A minibinder against an Actinomycetota RNA 2',3'-cyclic phosphodiesterase

The binder covers a patch of strands and arginine-rich loops on its target, an RNA 2',3'-cyclic phosphodiesterase from Actinomycetota. All structures and outcomes here are computed, and none has been confirmed by experiment.

Target sequence: MRAFFAVLPPSSAHEDLVAHLQPRRDADTGRDWRWTREEHLHLTLAFLPDLPDRAEDPLVESVSAWAARQEPAPLSLGGAGAFPDPGGAKVIWIGVDEGGAGSLRAWSRSLRDHANHAGAEVDGQRFTPHVTVARSSRRRPAGRWVQALDAYRGPRFVVEEIVLIASHLGQGAGGSPRYEVRHRFPLGGPVGG

Starting binder, 63 residues: MKFKLEYNYDPEARMLIMSWLKVEEMKKNGASNEEVKKFIRKFFKEEPEDREFDLKDYEEEFL

Structure prediction before any mutation:
């Protein structure tokens, strides 16, 4: 199963980001970029290209126990970047505040360990928290887009759960992936701050 | 060959970055334009992102 752990921004943060992106989407008159569908906006914590079917239940069990011991954490979306780089990008993304980044990195590291213990690999050597907002099939100059978006500062919110999502390629609107929330993992402690 | 991805890409971004890295490696190792085109068409046929993906635009980046 193609799956990933993620944070889904709550309605207030999601709506703020969507409203901020709309003028930028409208300004892309050449249609150089595929702007992420609003229902797909998310923060990936760990991507599992192949979660074996027999590994799902043990993984869910261990992550549930772990999540119950974590504290909900504050986070705000803001800042921008590009992959692989702004001079020739395939992806434009929105970042997070520095404190939020620390919490997300710690959770991502733990989720990788739980996945590995259950027999599933997690992609990527480094964790850079990001919300992908636009994609291009070819590398394109994105420096001006990143500069414009880097000023974004979203509302502060509390991350109260992590989700496991299955990605069903080609089954969504317009041939996009269909995301299925397989499990929700409430973070079990009081907000520490 | 096993790639070590630098970042924890989201699922859709991963497809674009992985395919780009594989093509760069193929070209570094002397792959022809036809071999690269065949790889790209196979890769995205087996793991489609969405119908709005411009496969022709992608191929023209490398060829």

The starting binder meets the target through its N-terminal loop, its first and third helices, and the loop leading into the third. Each trial makes one or more substitutions in the incumbent, the best design so far, and is compared with it.

Trial 1 makes L5->F and D10->A in the N-terminal loop. The variant is predicted to bind more tightly than the starting design. Binder F5 keeps the backbone hydrogen bond to target Q125 but loses leucine's packing on target D123. Binder D10 hydrogen-bonds to target H130 and T132, whereas alanine only grazes them. Removing a charge from this enclosed spot may help, but the binder also shifts, and neither substitution can be credited alone. Both carry forward.

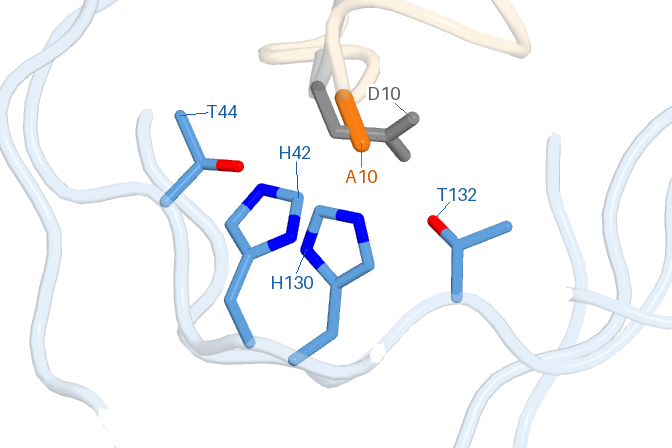
D10->A beside target H42, T44, H130 and T132, with the old side chain gray, the new one orange and target residues blue. In every panel, a dashed line is a polar contact in that particular model; the text goes by what most predictions agree on, which may be fewer bonds.

Trial 2 makes F5->Q. Predicted target engagement falls far below the incumbent's. The model finds no reliable placement for the variant. Binder F5 holds target Q125 through its backbone, which glutamine could also do, so the contacts do not explain the loss. A hydrophobic side chain may help shape this loop. F5 stays.

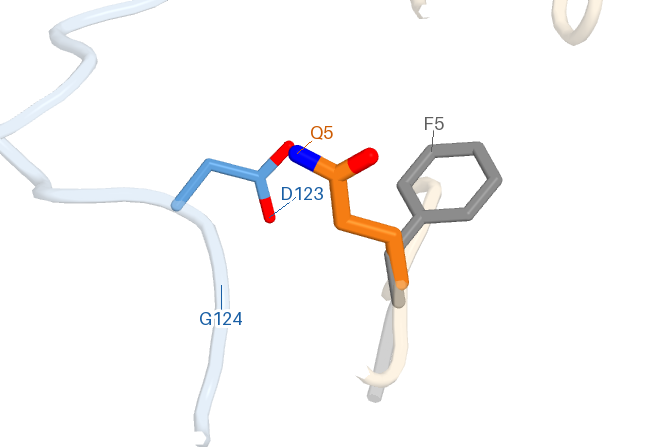
F5->Q near target D123 and G124.

Trial 3 combines L16->A in the first helix with E47->S in the loop before the third. Binding is predicted to be much weaker. Binder L16 lies against target R34, R135, S136 and S137; in the shifted complex, alanine meets target K90 instead. Binder S47 gives up glutamate's salt bridge to target R37 and finds no lasting partner. Lost leucine packing is a plausible cause, though the two effects cannot be separated. Neither substitution is kept.

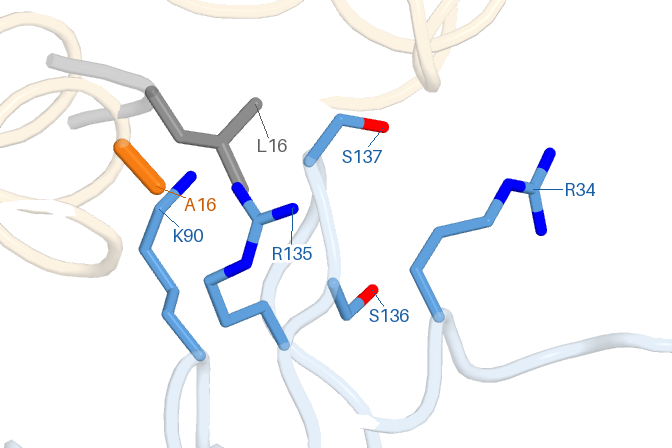
L16->A among target R34, K90, R135, S136 and S137.

Trial 4 makes E49->I in the third helix. This is predicted to be highly detrimental to binding. Binder E49 only brushes target R37, yet the variant has no dependable docked position. Glutamate probably suits the positive charge of the nearby target arginines, which isoleucine cannot offset. E49 stays.

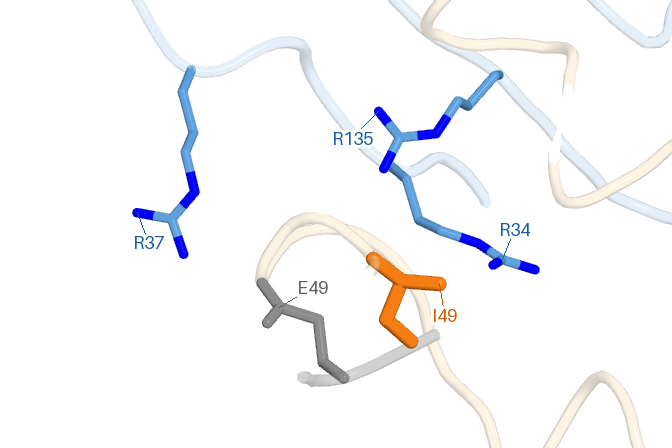
E49->I laid onto the incumbent's pose, near target R34, R37 and R135.

Trial 5 makes E47->M. It yields a binder predicted to be tighter. The salt bridge to target R37 gives way to light contact with target L169 and G175, while binder E12, M15 and E49 gain packing on target P177, R2 and R34, respectively. The salt bridge is evidently dispensable, and a flexible nonpolar side chain may let the neighboring residues settle better. M47 carries forward.

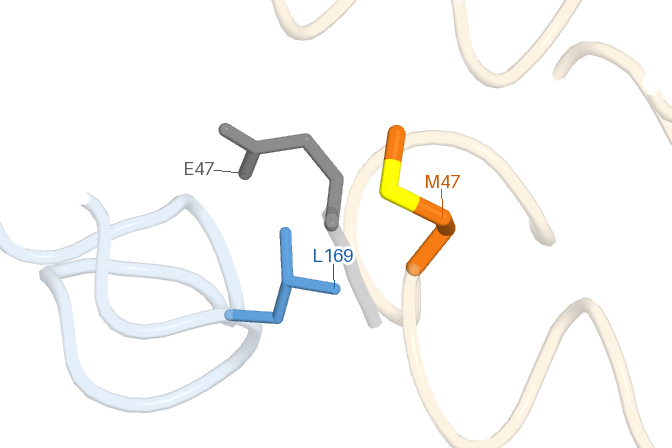
E47->M beside target L169, with the previous binder laid onto the new pose.

Trial 6 makes D54->M in the third helix. The modelled complex is tighter than the incumbent's. Aspartate hydrogen-bonds to target S137 and packs against it, while methionine scarcely reaches it. Elsewhere, binder L16 gains packing on target S137, and binder M47 on target G175. The benefit may be indirect, perhaps because methionine favors a helix more than aspartate does. M54 carries forward.

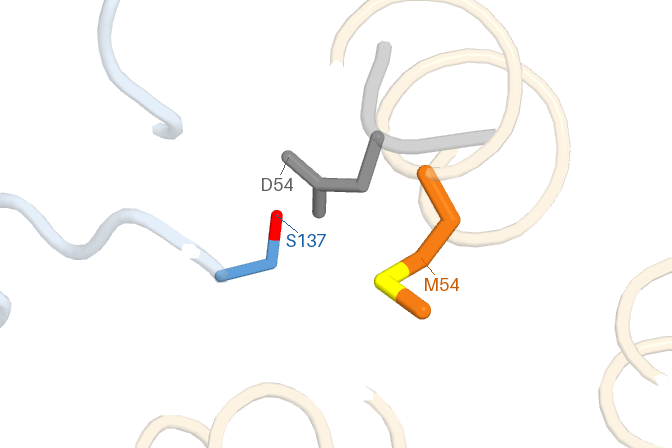
D54->M beside target S137.

Trial 7 makes E12->I in the first helix. The predicted effect on target engagement is a large reduction. Binder E12 packs on target R135 and hydrogen-bonds to target Y179. Isoleucine can neither make that bond nor complement the arginine's charge, which may be why the variant cannot be placed with confidence. E12 stays.

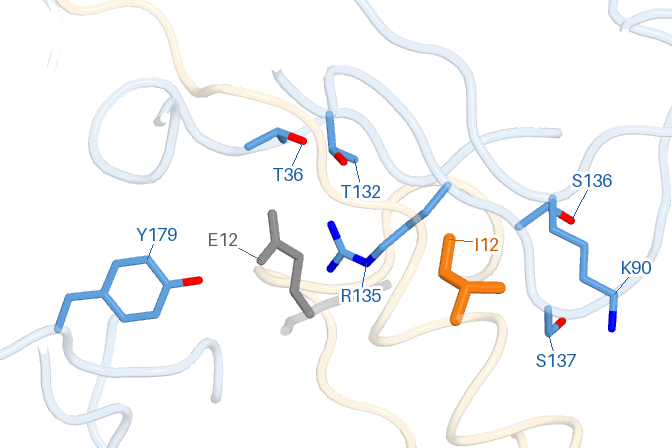
E12->I laid onto the incumbent's pose, with nearby target residues including T36, R135 and Y179.

Trial 8 makes R51->M in the third helix. Computed binding is weaker. Neither side chain keeps a steady hold on the target, so direct contacts do not explain the result. The variant does lose the hydrogen bond from binder E12 to target Y179 and a backbone bond from binder E6 to target Q125, suggesting an indirect effect. R51 stays.

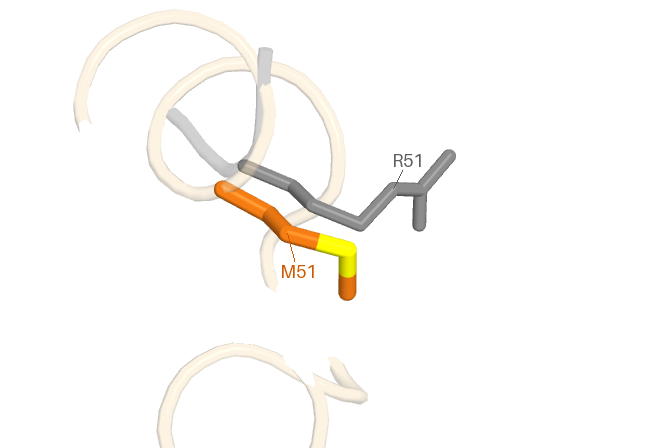
R51->M, with no target residue close enough to draw.

Trial 9 makes L63->K at the binder's C-terminus. It is predicted to be roughly neutral for binding. Neither residue has a lasting target contact, which fits a position tolerant of both nonpolar and charged side chains. The incumbent keeps L63.

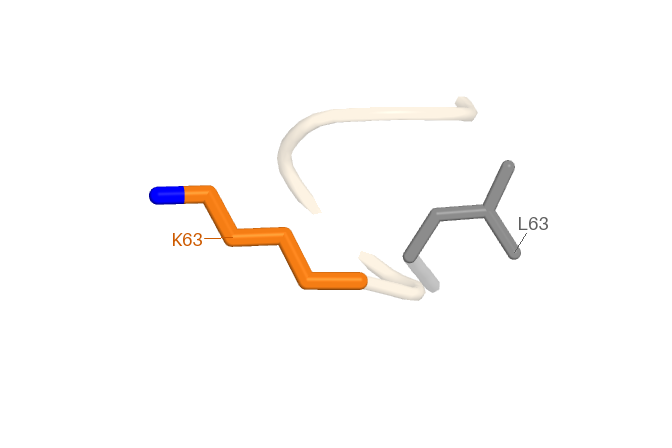
L63->K, with no target residue within drawing range.

Trial 10 combines I17->V and K22->Q in the first helix with R51->M. Together they yield a looser binder in the prediction. Binder V17 packs on target K90 as isoleucine does, and binder positions 22 and 51 stay clear of the target. Binder M47 and P48 lose packing on target G175 and G174, respectively. R51->M is unfavorable alone and could account for the decline, leaving the other two unresolved. None is kept.

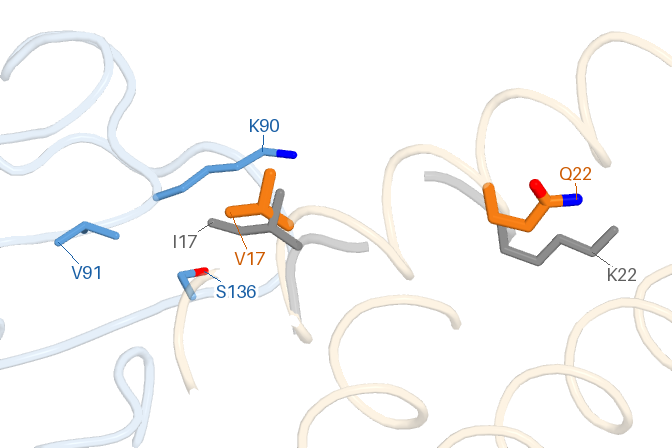
I17->V and K22->Q, with target K90, V91 and S136.

Trial 11 combines I17->V, S19->P and L21->A, all in the first helix. This complex is predicted to be tighter than the incumbent's. Binder V17 now only skims target K90, A21 loses leucine's faint touch on that lysine, and position 19 has no steady partner before or after. Elsewhere, binder N8 gains packing on target T128, and binder M54 on target S137, while backbone bonds to target Q125 disappear. Smaller side chains and a proline may adjust how the helix sits, but no single substitution can be credited. All three carry forward.

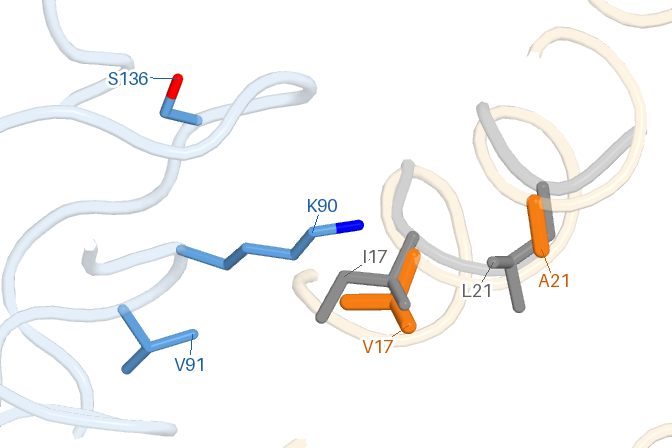
I17->V and L21->A, with target K90, V91 and S136.

Trial 12 makes W20->D in the first helix. Modelled target engagement is greatly reduced. Binder W20 rests against target S137 and R138. Aspartate forms a salt bridge with target K90 instead, but the binder shifts, and its N8, M15 and M47 lose packing. An ion pair apparently cannot replace the broad surface of the ring. W20 stays.

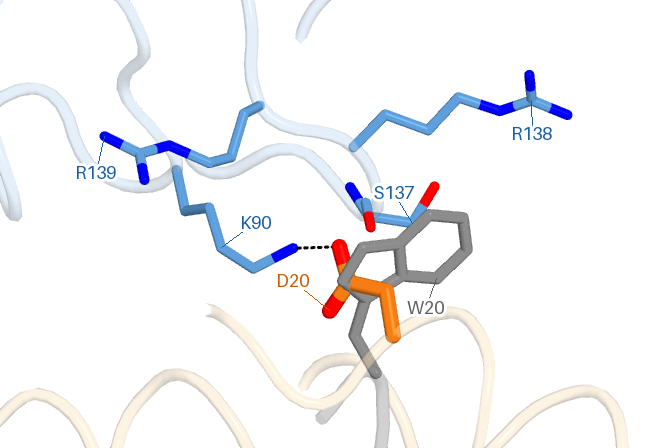
W20->D among target K90, S137, R138 and R139.

Trial 13 makes K2->N in the N-terminal loop. Binding is expected to be about the same. Binder K2 packs on target E121 and forms a salt bridge with it, and asparagine keeps neither contact. This pair near the chain end is probably exposed to water and contributes little. The incumbent keeps K2.

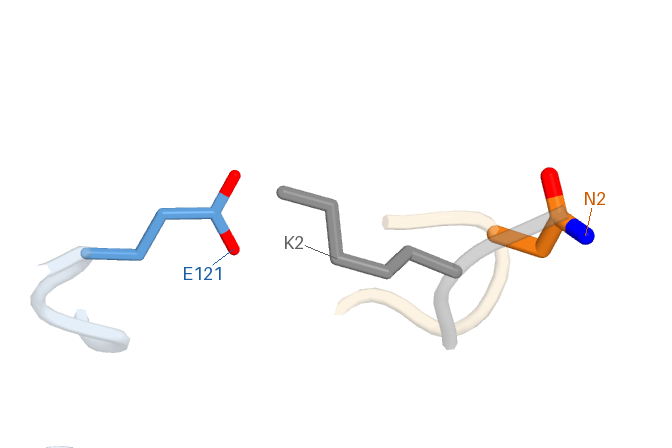
K2->N beside target E121.

Trial 14 makes E12->K. It is predicted to be strongly detrimental to binding. The variant has no credible pose to replace the one in which binder E12 meets target R135 and Y179. Lysine would bring positive charge toward the arginine. Together with the isoleucine result, this suggests the site needs an acidic hydrogen-bond acceptor, and polarity alone is insufficient. E12 stays.

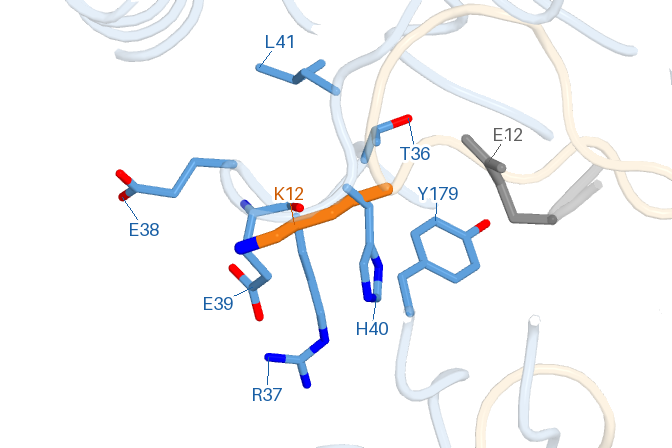
E12->K laid onto the incumbent's pose, with nearby target residues including T36, R37, H40 and Y179.

Trial 15 combines Y7->F and A10->D in the N-terminal loop. The pair yields a far looser predicted binder. The model cannot settle on a position for it. In the incumbent, binder Y7 packs on target F83 and P84, and binder A10 sits lightly against target H42, T44, H130 and T132. Phenylalanine removes only a hydroxyl, while aspartate restores bulk and charge. The aspartate is a reasonable suspect given trial 1, but the starting design accommodates it and neither trial isolates it. Neither substitution is kept.

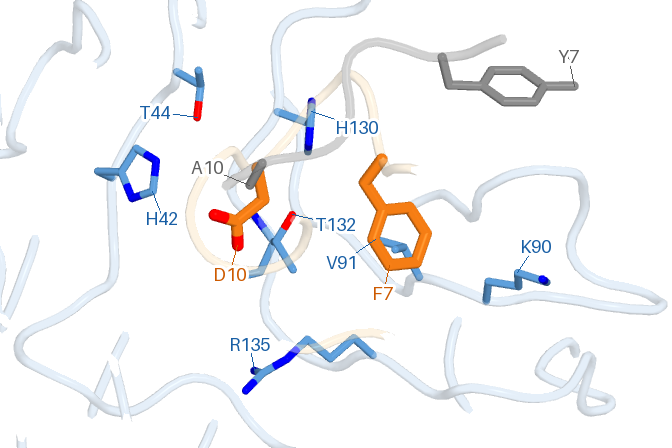
Y7->F and A10->D laid onto the incumbent's pose, with nearby target residues including H42, T44, H130 and T132.

The best design overall comes from trial 11 and carries L5->F, D10->A, I17->V, S19->P, L21->A, E47->M and D54->M. It is predicted to bind far better than the starting design, with a confidently modelled interface.

Final binder: MKFKFEYNYAPEARMLVMPWAKVEEMKKNGASNEEVKKFIRKFFKEMPEDREFMLKDYEEEFL

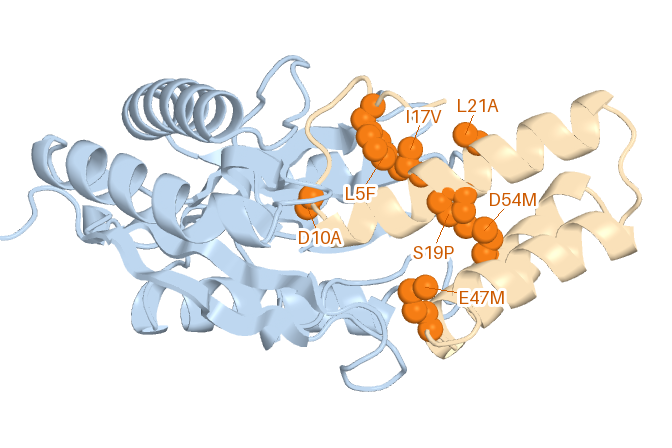
The whole final complex, with the target pale blue, the binder pale orange and side chains that differ from the start as orange spheres.

Against this target, the predictions favor acidic side chains facing the arginines. Binder E12 meets target R135 and Y179, and binder E49 forms salt bridges with target R34 and R37 in the final model. Binder D50, D57, E60 and E61 extend that pattern to target R135, R138 and R140, though they are untested.

The predictions also favor a large ring at binder position 20 against target S137 and R138 and, less certainly, leucine at 16 against target R135 and S136. Binder Y7, Y9 and P11 cover the hydrophobic patch of target F83, V91, F4 and F47. Methionine is preferred to the original acids at binder positions 47 and 54, and alanine tentatively at 10, while 2 and 63 tolerate the changes tried. The substitutions to avoid are isoleucine or lysine at 12, isoleucine at 49, aspartate at 20, glutamine at 5 and, less severely, methionine at 51.